# Reading a nanobody interface one mutation at a time

The target is a DUF547 domain-containing protein from Bacteroidota.

Target sequence: MENLNSLLSLSGKLLLNVKMNLDTKAEELKLKNIDLIQLNNELNTDEAKKTFWINIYNAYYQILANRLKLQRKNIFTQKEIIIAKSHFSLDDIEHGILRNCSLKWGFGYFPNPFCSLLIRNLTVQKIDFRIHFALNCGAKSCPPIAFYTLEKLDKQLDEATYSFILSETTIDMNNKTISTSKLLHWYRGDFGDTKGIKETLKKVLELDITTYKLCFNNYSWETHLENYA

Starting nanobody, numbered sequentially along its chain: QGQLVESGGGLVQPGGSLRLSCADAGDGFSRKAMAWYRQAPGKERELVARIYRSLSTVYADFVKGRFTISRDNAKSTLYLQMNSLKPEDTAMYYCARTELNLERFGRKDYWGQGTRVTVSA

Modelled complex:
């Protein structure tokens, strides 16, 4: 399986080298020089796209923060990621590719009408809300970094979801309140609005919180690099 | 997966107290939800208490403030302090660690072998 899709293996290798503080320039060069037709052919399912682009996002956040010293102000918008001779930002990968050309700002409810043809050809067909628990944005409140493979993707996304919700969610049975990460608030539409959020929390926590008041935690943007799962 | 080992069960008179312990040899104890379940002879296993990574706790209705679940992440150990014990609390008590365990998520709880609690009149 992995040998039949060389791009997925390359994305995992890049991220592993980042984690191990090894040189990544060979993997970056390979990514830069791949054929766009090859990219489209090998990443022809949502599962392949999620596997590749999650690993790429998490690898390049660390690379941009550490090697290029990009600040939080610029790191998401600068088009410093070169794949198939095309330039991408972290925002292009997250909101264009992994969120089916959705607006960055819109609480998960609005498409981006200005999404480029390149991004439209690369994007997933359907948003998988679990990607929000897989993308690490270098902040203390962000999910930890895992290494995704096509074979294990569905299980890994479930584990990321489960682990993050358990770490970020506080339950008060007496006052019937439940408080969780602002990630679920910022992307409410991706989770199926308040009802979808509660259904996810109910299943992860194994607790019927349907009648609970939903609240959201303060979010720490303090820099926290190398947060591996 | 690490093994779950319960201890602290025994024979106690009504109104007495016991403290159950569960050692988890696995990695990542602090990241997981932990629970106590119990099963009396001829009955289905039922949740007693659960503690989440956030340290939030939930209790079954029958606990009525008599039991306290806690965890020590440094020792990878789960506890259940059981006070004011009643004969109906007689059961095998199981420690559980939740791995992703729903049809949507494709995992299930891991169980210890249990520790027996007998509250004899």

All structures and outcomes here come from a prediction model, with no binding measured in the lab.

## 1. What does A33I do in CDR1?

The nanobody's A33 only grazes target residues Y162 and L166.

Prediction: A gain, making this design the parent sequence for subsequent mutations. I33 rests against target L166, and the larger hydrophobic side chain probably fills space that alanine leaves open.

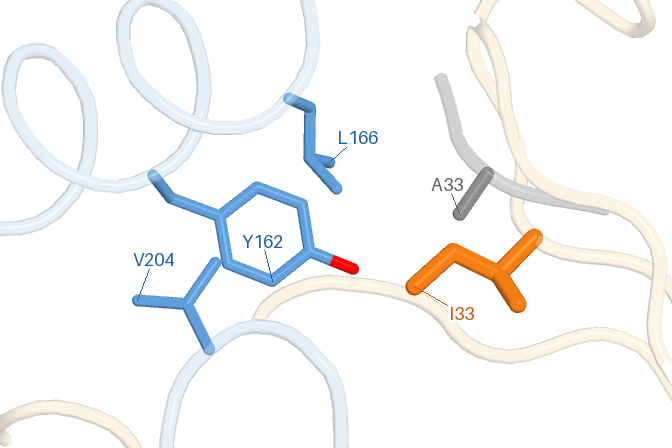
A33I beside target Y162, L166 and V204, with the old side chain gray, the new one orange and target residues blue. Here and below, any dashes link polar atoms that lie close in one sampled model; the description keeps to bonds found in a majority of the models.

## 2. How does L102E fare in CDR3?

The binder's L102 lies against target E159, and this mutation gives it a negative charge.

Prediction: Little changes, and the parent sequence stays. E102 forms a salt bridge with target K155, which may simply offset the lost leucine contact.

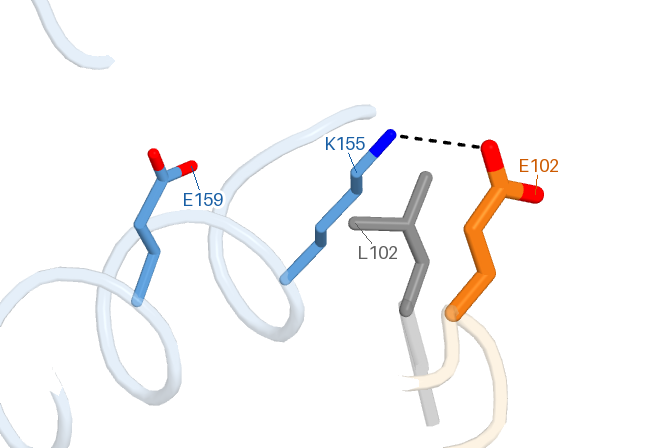
L102E with target K155 and E159.

## 3. What about L102G?

Glycine removes the side chain that meets target E159.

Prediction: Neither gain nor loss, so leucine remains. G102 just brushes target K155, while binder R53 adds a hydrogen bond to the backbone of target S163 and binder R107 meets target V204. Leucine apparently contributes little here.

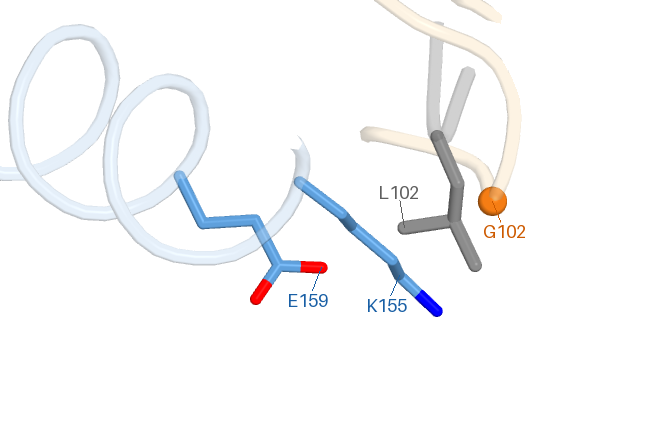
L102G with target K155 and E159.

## 4. What follows from E103L?

E103, in the binder's CDR3, has no consistent partner on the target.

Prediction: A loss, and the mutation is dropped. L103 reaches target K203 and binder R53 bonds to the backbone of target S163, but binder L100 loses contact with target E159. The loop may shift unfavorably, though the contacts do not settle the cause.

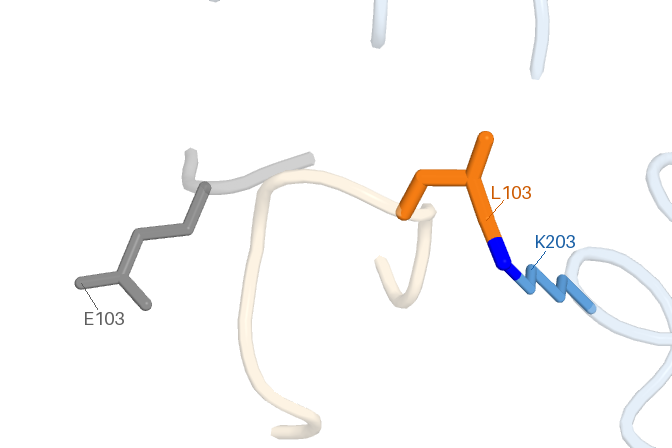
E103L near target K203, with the parent overlaid on the new pose.

## 5. How does the interface respond to R107L?

In CDR3, R107 hydrogen-bonds to the backbone of target V204 and lies along target E206, forming a salt bridge.

Prediction: The result is a loss, so arginine stays. L107 touches target Y162 and E206, bonding to the latter through its own backbone, and binder F105 meets target D158. These additions apparently cannot replace a polar side chain's interactions.

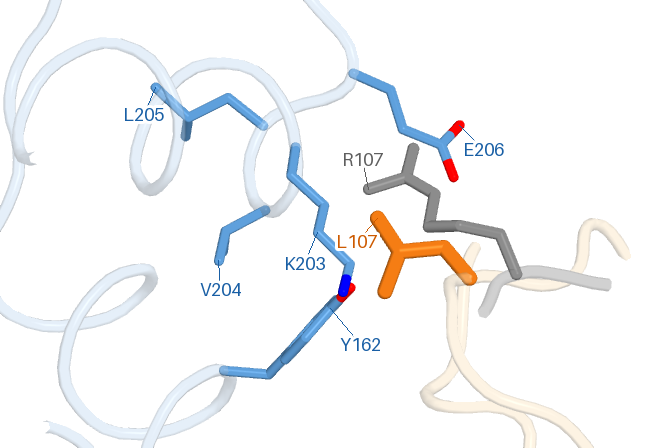
R107L among target Y162, K203, V204, L205 and E206.

## 6. What does R53P do in CDR2?

The binder's R53 leans on target S167. Proline replaces its long, charged side chain with a compact ring.

Prediction: This is a gain, and R53P joins A33I in the parent sequence. P53 sits against target L166, as binder I33 does. The ring plausibly suits this hydrophobic spot and may also stiffen the loop.

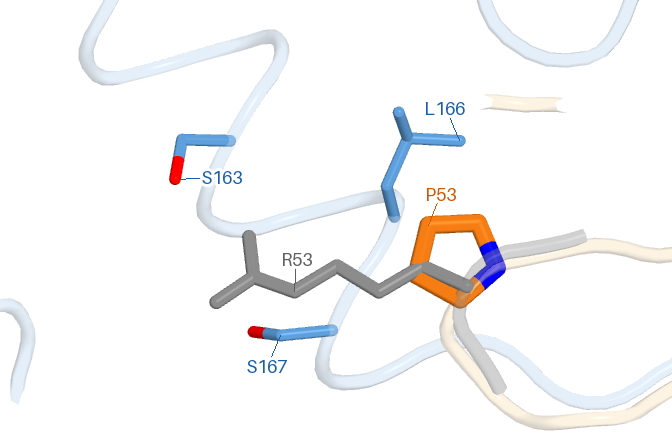
R53P with target S163, L166 and S167.

## 7. Does R104Q make a difference?

The binder's R104 makes no persistent target contact in this parent sequence. Glutamine removes its charge.

Prediction: Essentially no change, and R104 is retained. Q104 skims target K155, which also picks up a backbone hydrogen bond from binder L102 and contact with binder F105. The extra contacts bring no evident benefit.

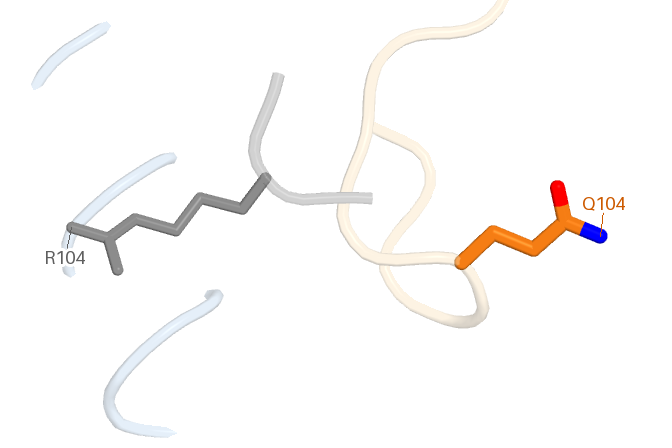
R104Q with the parent overlaid on the new pose and no target residue near enough to draw.

## 8. What happens with Y52V?

In CDR2, Y52 nestles against target I171 and L205 and hydrogen-bonds to the L205 backbone. Valine is smaller and wholly nonpolar.

Prediction: A large loss, so tyrosine stays. The model cannot place this nanobody reliably, leaving no new contacts to interpret. Valine likely lacks the reach to span this hydrophobic patch, and it has no hydroxyl to offer.

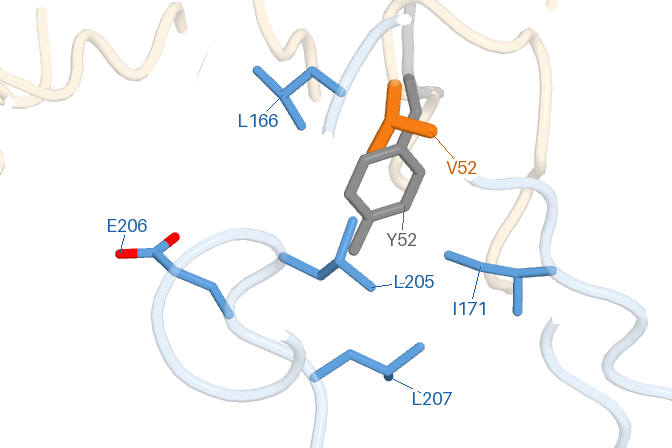
Y52V overlaid on the parent's pose, with target L166, I171, L205, E206 and L207.

## 9. How does R107K compare?

The binder's R107 now contacts target E206 and forms a salt bridge with it. Lysine preserves the positive charge.

Prediction: The two come out about level, leaving the parent sequence unchanged. K107 keeps the salt bridge, touches target Y162 and V204, and bonds to the backbone of target K203. It seems a comparable substitute despite its added contacts.

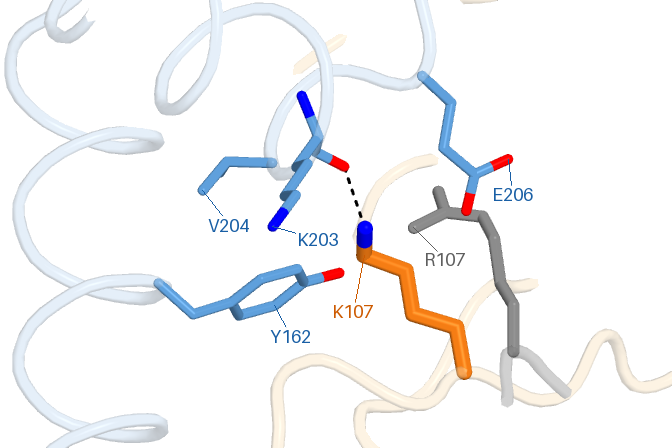
R107K with target Y162, K203, V204 and E206.

## 10. And R107Q?

Glutamine is polar but neutral, so it cannot form arginine's salt bridge with target E206.

Prediction: A gain carries R107Q into the parent sequence. Q107 lies against target Y162 and E206, hydrogen-bonding to Y162 and to the backbones of target K203 and V204. Nearby, the backbone of binder R104 bonds to target D158, and binder F105 meets target F129 and T161. Taken with leucine and lysine, this suggests that well-placed hydrogen bonds matter more here than charge.

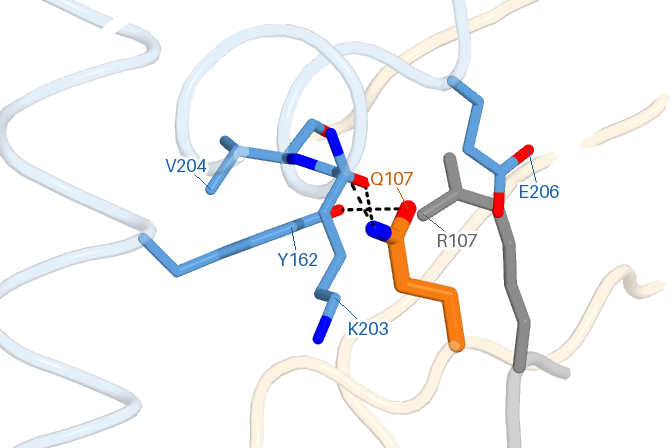
R107Q with target Y162, K203, V204 and E206.

## 11. Where does L102S lead?

In the current parent sequence, L102 makes only glancing contact with target D158. Serine is short and polar.

Prediction: The mutation brings a gain and is kept. S102 tucks against target D158 and hydrogen-bonds to it, while binder R104 now touches target R130. A small hydroxyl-bearing side chain probably suits the carboxylate, offering a donor that leucine, glutamate and glycine lack.

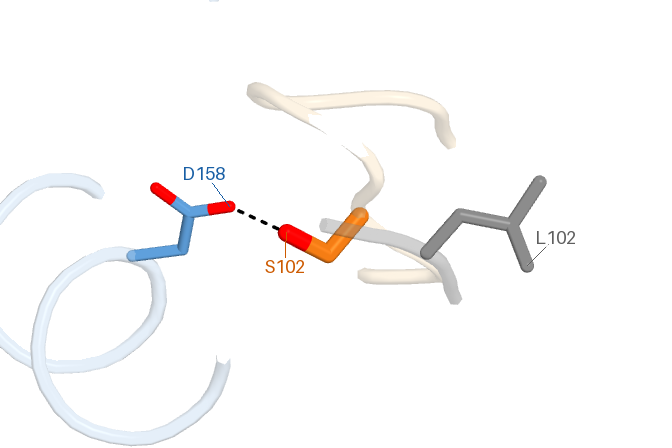
L102S beside target D158.

## 12. What is the effect of I33V?

The binder's I33 rests on target L166, and valine is one carbon smaller.

Prediction: No appreciable change, so isoleucine remains. V33 still reaches L166, although binder Q107 loses its hydrogen bond to target Y162. Either branched side chain appears sufficient.

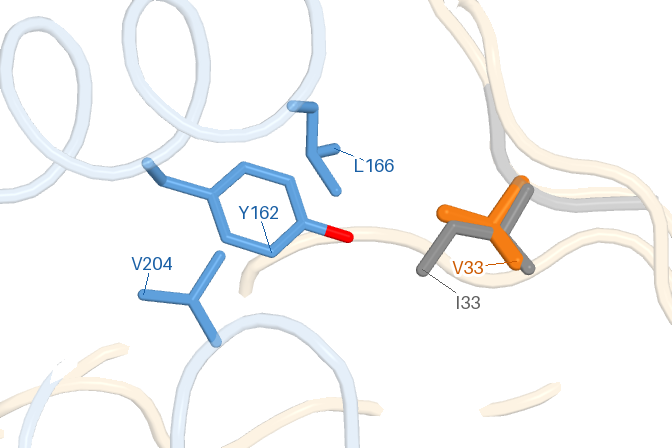
I33V with target Y162, L166 and V204.

## 13. How does S102Y play out?

The binder's S102 touches and hydrogen-bonds to target D158. Tyrosine also has a hydroxyl, carried on an aromatic ring.

Prediction: The loss is large, and serine stays. Y102 instead contacts target K155 and E159, hydrogen-bonding to E159. Binder R104 loses its contact with target R130 and its backbone bond to target D158, and binder Q107 loses its bond to target Y162. The bulky ring likely displaces the surrounding loop.

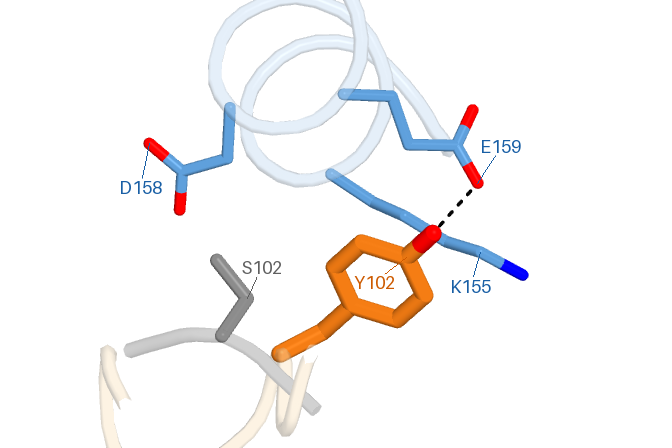
S102Y with target K155, D158 and E159.

## 14. What comes of S56L?

In CDR2, S56 sits against target T170 and I171 and hydrogen-bonds to the I171 backbone. Leucine offers more hydrophobic surface.

Prediction: A loss, so the parent sequence stands. L56 still touches I171, but the hydrogen bond disappears. Binder Y52 trades target I171 for L207, binder V58 leaves target M173, and binder R50 loses its bond to the backbone of target E206. Leucine probably crowds this close-fitting edge.

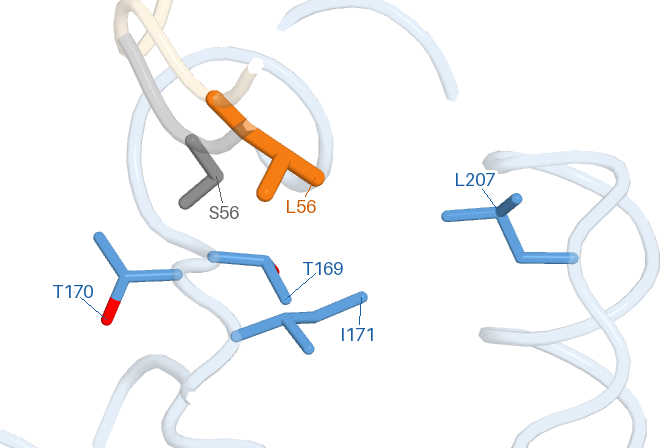
S56L with target T169, T170, I171 and L207.

## What does this target want from a binder?

The best design is A33I/R53P/L102S/R107Q, a large predicted gain over the start.

Final sequence: QGQLVESGGGLVQPGGSLRLSCADAGDGFSRKIMAWYRQAPGKERELVARIYPSLSTVYADFVKGRFTISRDNAKSTLYLQMNSLKPEDTAMYYCARTELNSERFGQKDYWGQGTRVTVSA

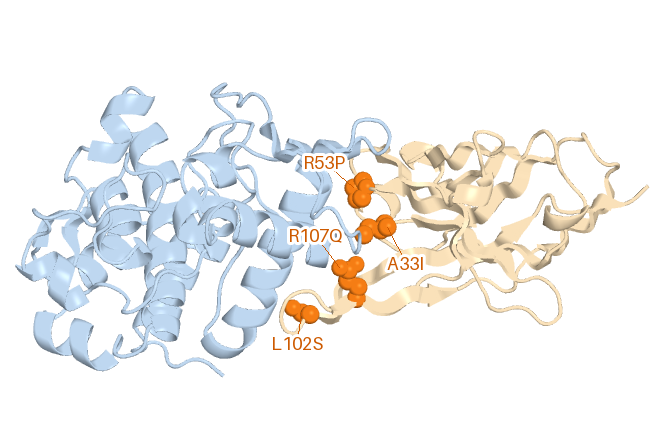
The final complex, with the target pale blue, the binder pale orange and side chains differing from the start as orange spheres.

The predictions favor covering target L166 with compact hydrophobic residues: isoleucine or valine at binder position 33, and proline at 53. They also favor keeping binder Y52 against target I171 and L205, and binder S56 bonded to the target backbone.

In CDR3, the preference is for well-placed polar groups: serine at 102 for target D158, and glutamine at 107 for target Y162 and the backbone of K203 and V204. Binder R50, S54, V58, L100 and F105 also line the modelled interface, though their alternatives are untested.

The predictions argue most strongly against shrinking binder Y52 to valine or placing a bulky tyrosine at 102. They also disfavor leucine in place of the polar residues at binder positions 56, 103 and 107, even though it touches the target in each case.